A binder at this site on a redoxin domain-containing protein from Tilletia must accommodate several kinds of chemistry at once: exposed hydrophobic side chains, small polar groups that need hydrogen-bond partners, and acidic residues that are costly to shield from water. Here the binder is an antibody Fv. All structures and binding outcomes below are computed, and none is measured.

Target sequence: MSAINKLKSAIHPTIKEGSPFSPKPLLKENDPANANVSLENPTQGTIVVLGVPGAFSSTCSNQVPGYIEHAEQLKAKGVQNVYVVAINDVFVTKAWAEKLGADKTGGFVRILADDTGKFTQSLGLDFDATGLLGSHRPKRYAAIVSAGILKKLVVEEDPTQVQFTGAASVLSHL

Starting antibody: VH: EVQLVESGGGLVQPGGSLRLSCAASGFNFKYAAMSWVRQAPGKGLEWVSVIQGGGNANYADSVKGRFTISRHNSKNTLYLQMNSLRAEDTAVYYCARGPNVLDVWGQGTTVTVSS VL: DIVMTQSPSFLSASVGDRVTITCRASQGIYIFLAWYQQKPGKAPKLLIYAASKLQSGVPSRFSGSGSGTEFTLTISSLQPEDFATYYCQQYDFSGITTFGQGTKLEIK

The predicted pose of the binder on its target:
């Protein structure tokens, strides 16, 4: 099987609004051994999944605190959790969560490591950042998932910008 | 409407100091990253510095250790403190909105460093 | 450091011409490139971001293309008001950025 055919067989179409939100790849949190975090078949409630191009980057570090600041408004709209997914190892995502104060939200905002990139790839939401960051990375997106269905997907046209994926913008869709 | 107005430029001797200001209006300044870009006479654009809404800053190598970017969010004002000025710092200094894509620019303020 | 090289440095063209300006990055920058127009005595104006996205209020005769290391700005039908210097800009997630040296467009 040629390298081109192998690459084509690994390509995933971008997830669509109205479809089941059922990514199978597992995520890590805080410790390499804690490798069993699943967002497959989420509960009846509402969750927000944020993809970000990189932990500790300036843009990502300006976006995520808005979700911590707006936590009570998000909860009032029925959001049970905000999951932030970065293609970094778990030591990086843990340190970033501590720097931002996400670890002090009582589990409301959780920063998760997609260290293999497979979670992001399964959603069709990665882009080639190899020249800048050494790998494929998540696009900047916000996904609103209710009762296991992708209700709203907002993807930044420029992953370096936060135009439509900030907490206030996500609140407007709830 | 969004506006950026620079001030504080002038003539200064080498080794001197100058503080530039940029007054912002028409947007939520607290959440915006802000940048300084300069242009020496007859030359191209040179990025100088950026400050994020949360206060994290980066600098061009040519100004590190001499220039300090800062902001006062309740006054909607961006600053550039320039110390140990050199002749090559002579330029028009622009204030711009953004860390990356600079979508709004001021008219610039002129700094001349000359003995 | 990422070096941005524009080509040509000077360009002379007539009203109505199709004009192409190129920008080459010393390493892959995906689509993180912006184009600016600067008229004499004025501040720069953003034209294009993310390699191909037209900024609000910019005439549709301006377009951008490219990814990776090679990028182009195209003016499909040159107008007298398009006399200016054009700059490309590489950016990323840090807020650190580099401009190309500029392309001066003169009307014949």
């Amino acid at each position: 099987m040629s390298a081109i055919n192998k690459l084509k067989s690994a390509i995933h179409p971008t997830i669509k609004e109205g479809s089941p939100f059922s990514p199978k790849p597992l995520l890590k949190e805080n410790d390499p051994a804690n490798a069993n975090v699943s967002l497959e078949n989420p509960t009846q409630g509402t969750i927000v999944v944020l993809g970000v191009p990189g932990a500790f980057s300036s843009t990502c570090s300006n976006q995520v605190p808005g979700y911590i600041e707006h936590a009570e408004q998000l909860k009032a709209k029925g959001v049970q959790n905000v999951y932030v997914v970065a293609i970094n190892d778990v030591f990086v995502t843990k340190a970033w969560a501590e720097k931002l104060g996400a670890d002090k939200t009582g589990g409301f905002v959780r920063i998760l490591a997609d260290d293999t990139g497979k979670f992001t790839q399964s959603l069709g939401l990665d882009f080639d950042a190899t020249g800048l960051l050494g790998s494929h990375r998540p696009k900047r997106y916000a996904a609103i998932v209710s009762a296991g269905i992708l209700k709203k997907l907002v993807v930044e046209e420029d992953p370096t910008q936060v135009q439509f994926t900030g907490a206030a913008s996500v609140l407007s869709h709830l | 409407e969004v506006q950026l107005v620079e001030s504080g430029g002038g003539l200064v001797q080498p080794g001197g100091s100058l503080r530039l200001s940029c007054a912002a209006s028409g947007f939520n300044f607290k959440y915006a990253a802000m940048s300084w870009v300069r242009q020496a006479p007859g030359k191209g654009l040179e990025w100088v510095s950026v400050i994020q809404g949360g206060g994290n800053a980066n600098y061009a190598d040519s100004v590190k250790g001499r220039f300090t970017i800062s902001r006062h969010n309740s006054k909607n004002t961006l600053y550039l403190q320039m110390n140990s000025l050199r002749a090559e710092d002579t330029a028009v200094y622009y204030c711009a909105r953004g860390p990356n894509v600079l979508d709004v620019w001021g008219q610039g303020t002129t700094v001349t460093v000359s003995s | 450091d990422i070096v941005m090289t524009q080509s040509p440095s000077f360009l002379s063209a007539s009203v109505g011409d199709r004009v192409t300006i190129t920008c080459r990055a010393s390493q892959g920058i995906y689509i993180f490139l912006a184009w600016y127009q600067q008229k004499p005595g004025k501040a720069p104006k953003l034209l294009i971001y993310a390699a191909s996205k037209l900024q609000s209020g910019v005439p549709s005769r301006f377009s951008g293309s490219g990814s990776g290391t090679e990028f182009t700005l195209t003016i499909s039908s040159l107008q007298p008001e398009d006399f200016a210097t054009y700059y490309c800009q590489q950016y990323d997630f840090s807020g650190i950025t580099t401009f190309g040296q500029g392309t001066k467009l003169e009307i014949k």

Residues are numbered sequentially along each chain, not by an antibody convention. Each round modifies the working design, the best so far, and is compared with it.

Round 1 makes light S94N in CDR-L3, where the serine backbone hydrogen-bonds to target S58. Predicted binding is essentially unchanged, and the serine stays. The asparagine bonds to S58 and its backbone, and light F93 adds a backbone bond to target T59. Contacts with target N62, E157 and D158 are lost elsewhere, which may offset these additions.

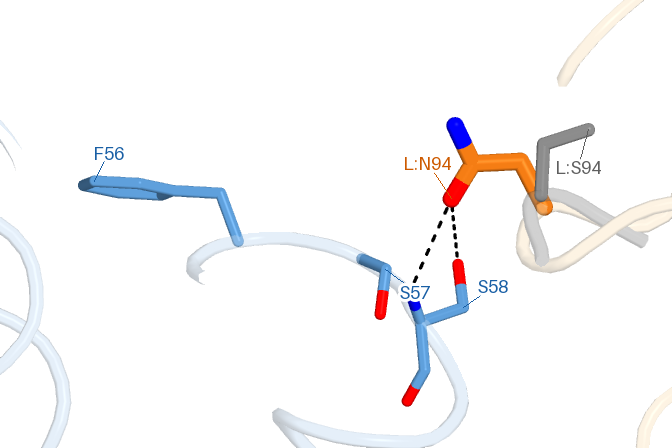
Light S94N near target F56, S57 and S58, with the old side chain gray, the new one orange and target residues blue. Only one of the repeated predictions is pictured each time, with dashes for its possible hydrogen bonds; a bond that most other predictions lack is treated as absent in the text.

Round 2 tests light F93S. The phenylalanine lies against target P53, F127, L133, P159 and T160 and shares a backbone hydrogen bond with S58. The result is a large predicted loss, and the change is dropped. The antibody can no longer be placed reliably, probably because a small polar side chain leaves this hydrophobic surface uncovered.

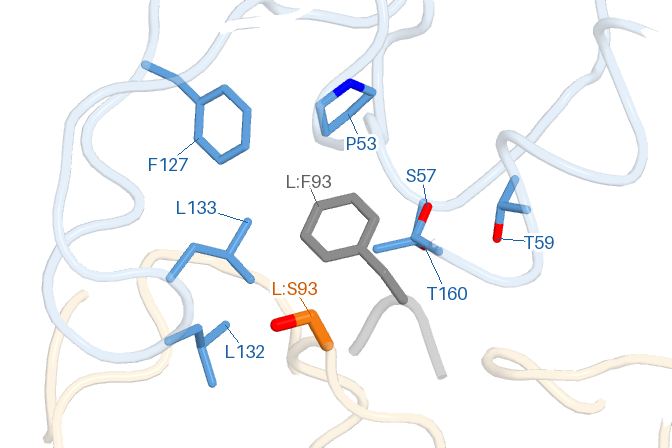
Light F93S, overlaid on the earlier pose, with target P53, S57, T59, F127, L132, L133 and T160.

In round 3, heavy G54R replaces a CDR-H2 glycine that only grazes target N62. Predicted binding is stronger, and this variant becomes the working design. The arginine rests against target N62 and P65, bonds to N62 through its backbone and forms a salt bridge with E69. Its reach along the helix to that acid plausibly outweighs the loss of the heavy Q52 hydrogen bond to N62.

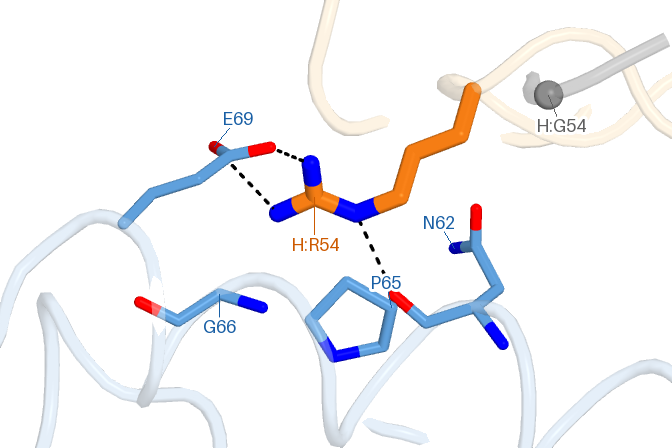
Heavy G54R with target N62, P65, G66 and E69.

Round 4 introduces heavy A32S at a CDR-H1 position with no persistent target contact. The score does not separate the two designs, so alanine remains. Serine makes no lasting contact either.

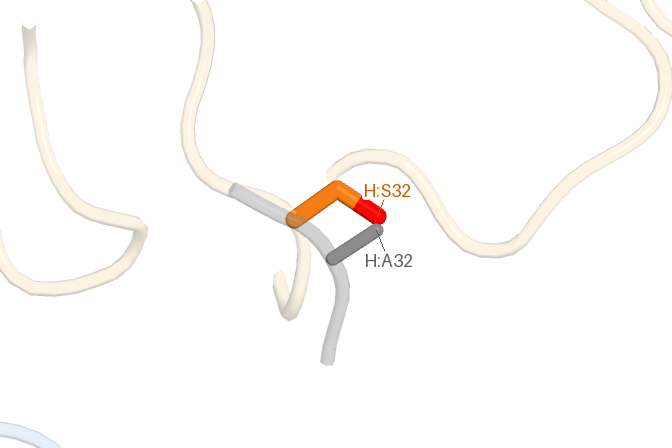
Heavy A32S, with no target residue near enough to draw.

Heavy Q52H, in round 5, replaces a glutamine that now hydrogen-bonds to target S58 and leans on N62. The change is computed to be neutral and is not kept. Histidine reproduces both interactions, suggesting that either polar side chain can fill this role.

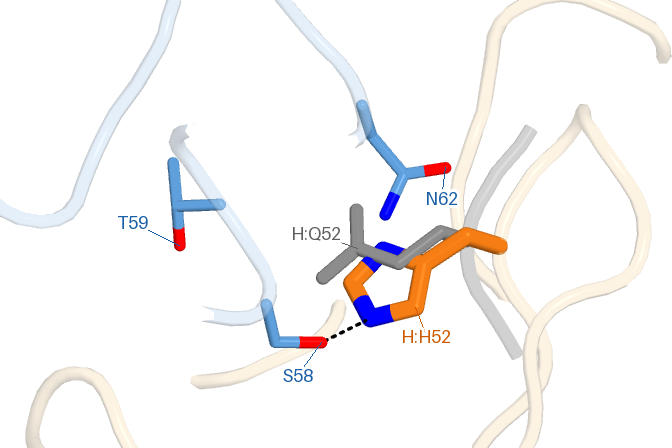
Heavy Q52H with target S58, T59 and N62.

Round 6 turns to light Y91L. This CDR-L3 tyrosine hydrogen-bonds to target D158 and sits against D158 and T160. The change is expected to reduce affinity sharply and is discarded. No dependable binding geometry emerges. Leucine has neither a flat ring nor a hydrogen-bonding group, and either absence could matter.

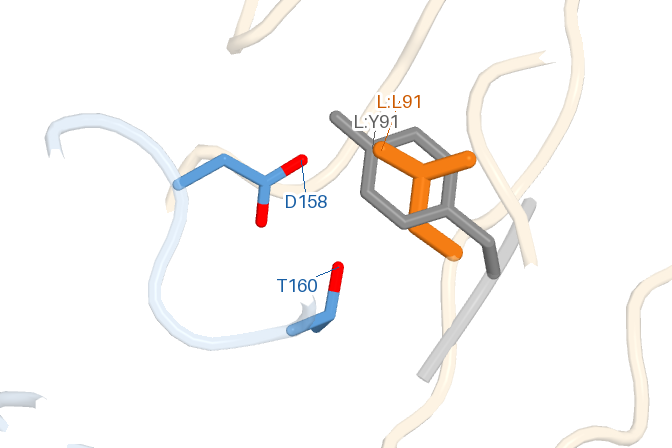
Light Y91L with target D158 and T160.

Round 7 tries light Y91H on the same tyrosine, with its contacts to target D158 and T160. Predicted binding is weaker, though less drastically than with leucine, and tyrosine is retained. Histidine touches and hydrogen-bonds to T160 but no longer engages D158. A polar ring appears to substitute in part, while the acid may require the longer reach of tyrosine.

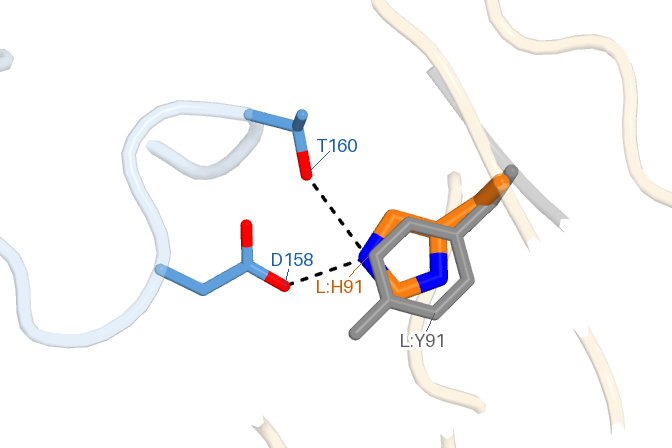
Light Y91H with target D158 and T160.

Round 8 combines heavy N56Y/light D92E. The asparagine lies at the edge of target S58 and N62, and the aspartate contacts target L132. There is no appreciable predicted gain or loss, and neither change is adopted. The tyrosine settles against target S61 and N62 and the glutamate maintains the L132 contact, while light F93 loses its backbone bond to S58. Opposing effects may cancel, but the pair does not resolve them.

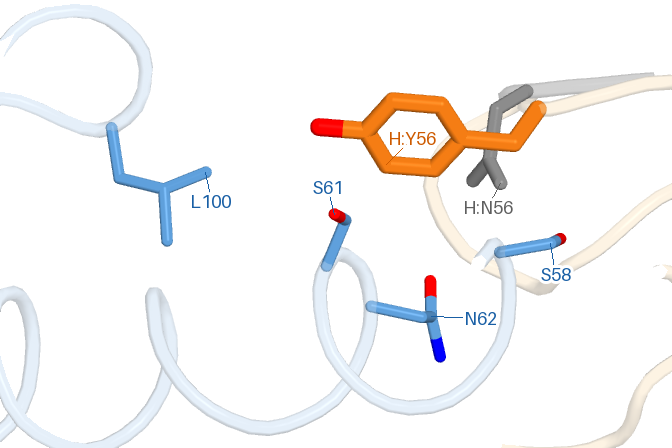
Heavy N56Y with target S58, S61, N62 and L100.

Round 9 pairs heavy A33G/light S94G. The alanine has no sustained target contact, and the serine by now only brushes target S58. The variant is superior by the score, and both changes enter the working design. Neither glycine adds a contact, but heavy Q52 gains a hydrogen bond to target T59. Extra room or backbone freedom may let the loops settle differently, although neither change can be credited alone.

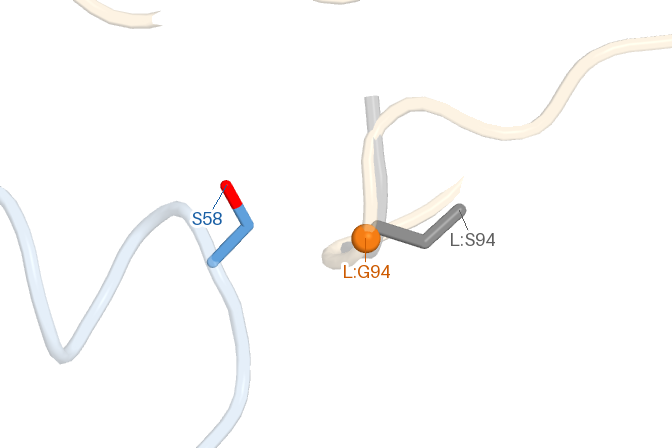
Light S94G with target S58.

In round 10, light D92N removes the charge from an aspartate now in marginal contact with target T160. Predicted binding holds level, and aspartate stays. The asparagine skims target L132 and T160, while light F93 loses contact with F127. The charge at this position seems to matter little.

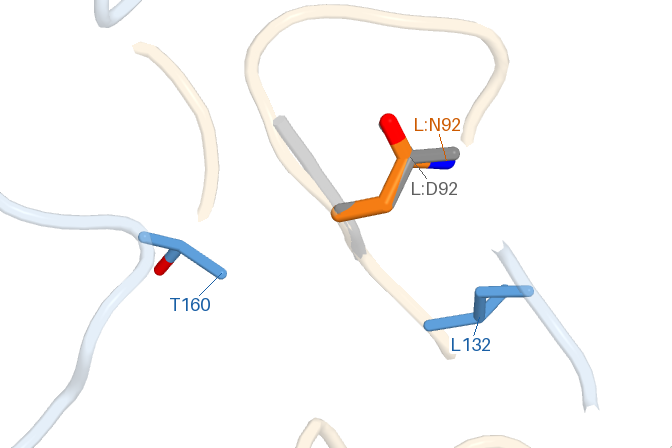
Light D92N with target L132 and T160.

Round 11 applies light G28D/D92L. The CDR-L1 glycine lightly touches target G131 and L132, and the aspartate lies just within reach of T160. Together they are computed to be strongly unfavorable and are set aside. The complex has no well-defined arrangement, so contacts cannot explain the result. A charge beside target L132, the loss of glycine flexibility or the new leucine could each contribute.

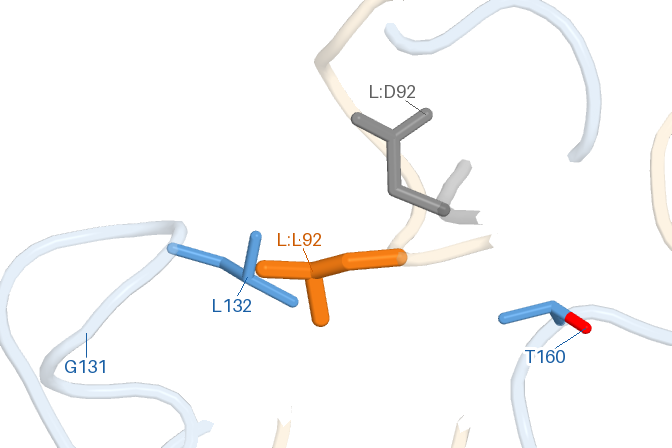
Light D92L, overlaid on the earlier pose, with target G131, L132 and T160.

Round 12 examines light F32M, replacing a CDR-L1 ring that spans target F127, L132, D158, P159 and T160. A large predicted loss follows, and phenylalanine is kept. Methionine retains only P159 and T160. Light Y30 picks up target P159, and heavy Q52 loses its bond to T59. Hydrophobicity alone appears insufficient, since the slender side chain does not cover the same surface.

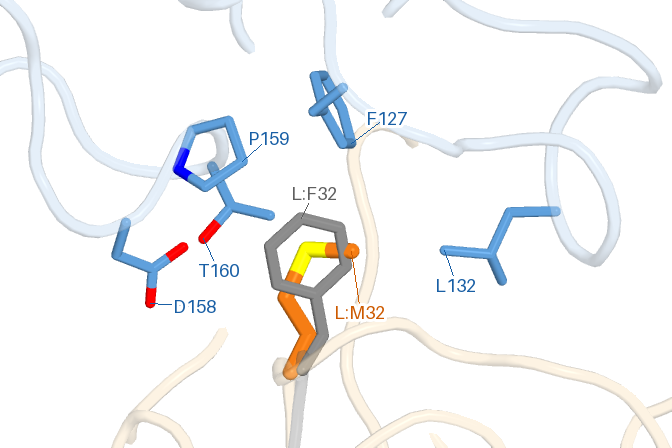
Light F32M with target F127, L132, D158, P159 and T160.

Heavy V101E, in round 13, alters a CDR-H3 valine on the fringe of target D158 and Q161. The variant is inferior by the score and is not carried forward. Glutamate hydrogen-bonds to Q161 but brings its negative charge close to D158, and light F93 loses contact with target F127. Repulsion probably costs more than the new bond returns.

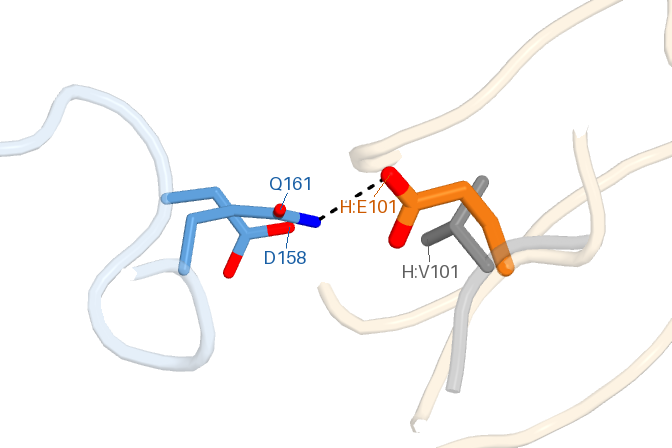
Heavy V101E with target D158 and Q161.

Round 14 makes heavy R54D, replacing the arginine that hydrogen-bonds to target N62, lies along N62 and P65 and pairs with E69. Predicted binding is much weaker, so arginine remains. Aspartate scarcely reaches N62, and heavy Q52 loses its contacts with target T59 and N62. The short acid can neither cover the helix nor pair with E69, which likely accounts for the loss.

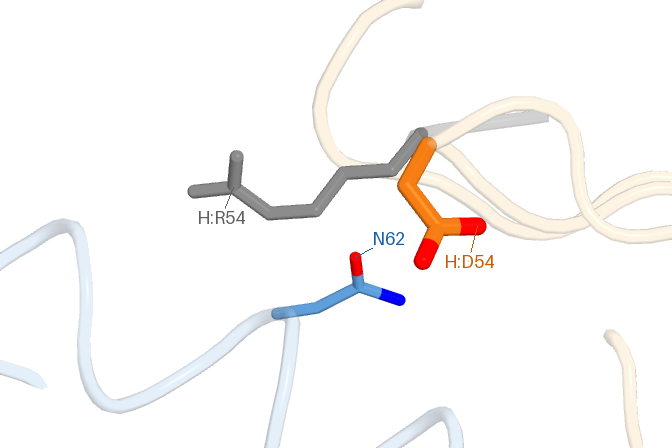
Heavy R54D, with the earlier binder overlaid on the new pose, beside target N62.

Round 15 tests heavy R54N on the same arginine, with its contacts to target N62, P65 and E69. This change is expected to reduce affinity greatly and is also dropped. Asparagine makes only glancing contact with target S61 and N62, and the heavy Q52 bond to T59 disappears. Since a neutral residue also fares badly, the likely cause in both rounds is the missing length and positive charge, more than repulsion.

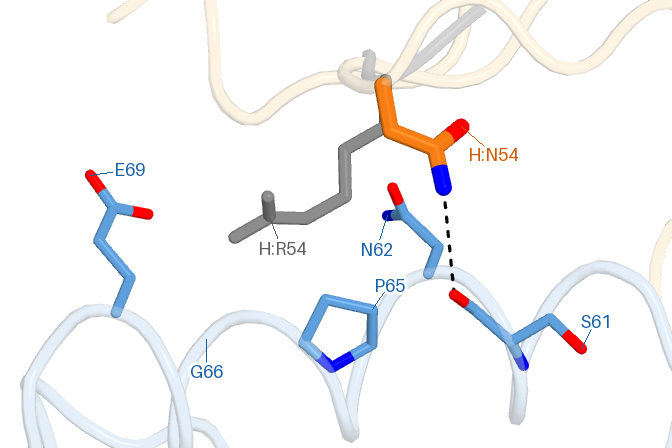
Heavy R54N with target S61, N62, P65, G66 and E69.

Round 16 makes light I29M in CDR-L1, where isoleucine just meets target L132. The computed outcome is a tie, and isoleucine stays. Methionine fits more closely against L132, but this added contact brings no evident predicted benefit.

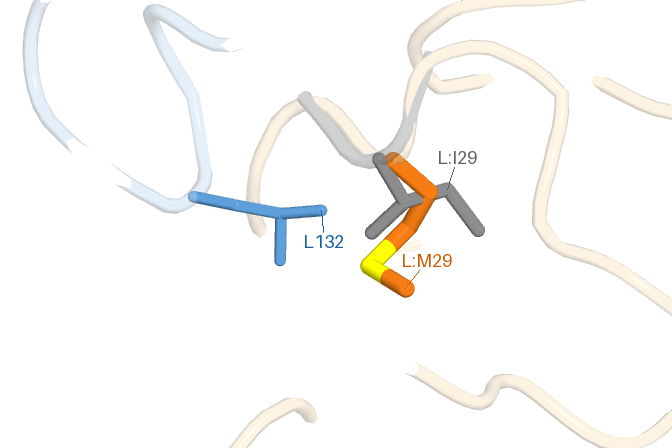
Light I29M with target L132.

The best design overall is that of round 9, carrying heavy A33G/G54R and light S94G. Its predicted binding is much stronger than that of the starting antibody, and its interface is modelled with confidence.

Final antibody: VH: EVQLVESGGGLVQPGGSLRLSCAASGFNFKYAGMSWVRQAPGKGLEWVSVIQGRGNANYADSVKGRFTISRHNSKNTLYLQMNSLRAEDTAVYYCARGPNVLDVWGQGTTVTVSS VL: DIVMTQSPSFLSASVGDRVTITCRASQGIYIFLAWYQQKPGKAPKLLIYAASKLQSGVPSRFSGSGSGTEFTLTISSLQPEDFATYYCQQYDFGGITTFGQGTKLEIK

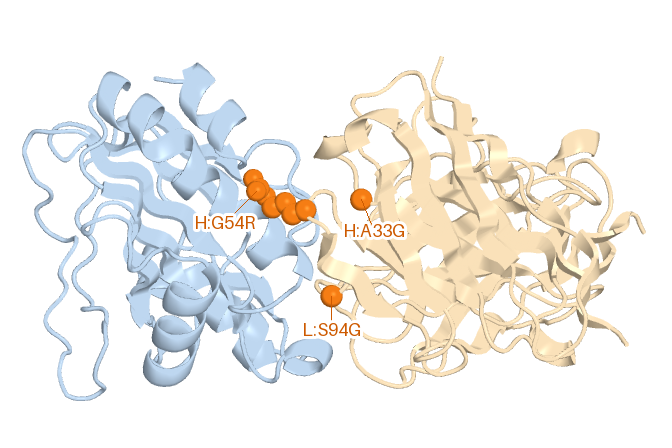
The final complex, with the target pale blue, the antibody pale orange and side chains that differ from the start as orange spheres.

For this target, the predictions favor an aromatic core in the light chain: F32 and F93 over the surface formed by target F127, L132, L133, P159 and T160, and Y91 hydrogen-bonded to target D158. On the heavy side, they favor a long, positive residue at 54, here arginine, to follow target N62 and P65 and reach E69. They also favor glycines at heavy 33 and light 94, tested only together. Polar contacts complete the modelled interface, with heavy Q52 bonding to target S58 and T59 (histidine ties at that position) and the unvaried heavy N100 bonding to T160 and Q161. The predictions disfavor smaller or non-aromatic replacements for the three core rings, aspartate or asparagine at heavy 54, an acid at heavy 101 beside target D158, and the light G28D/D92L pair.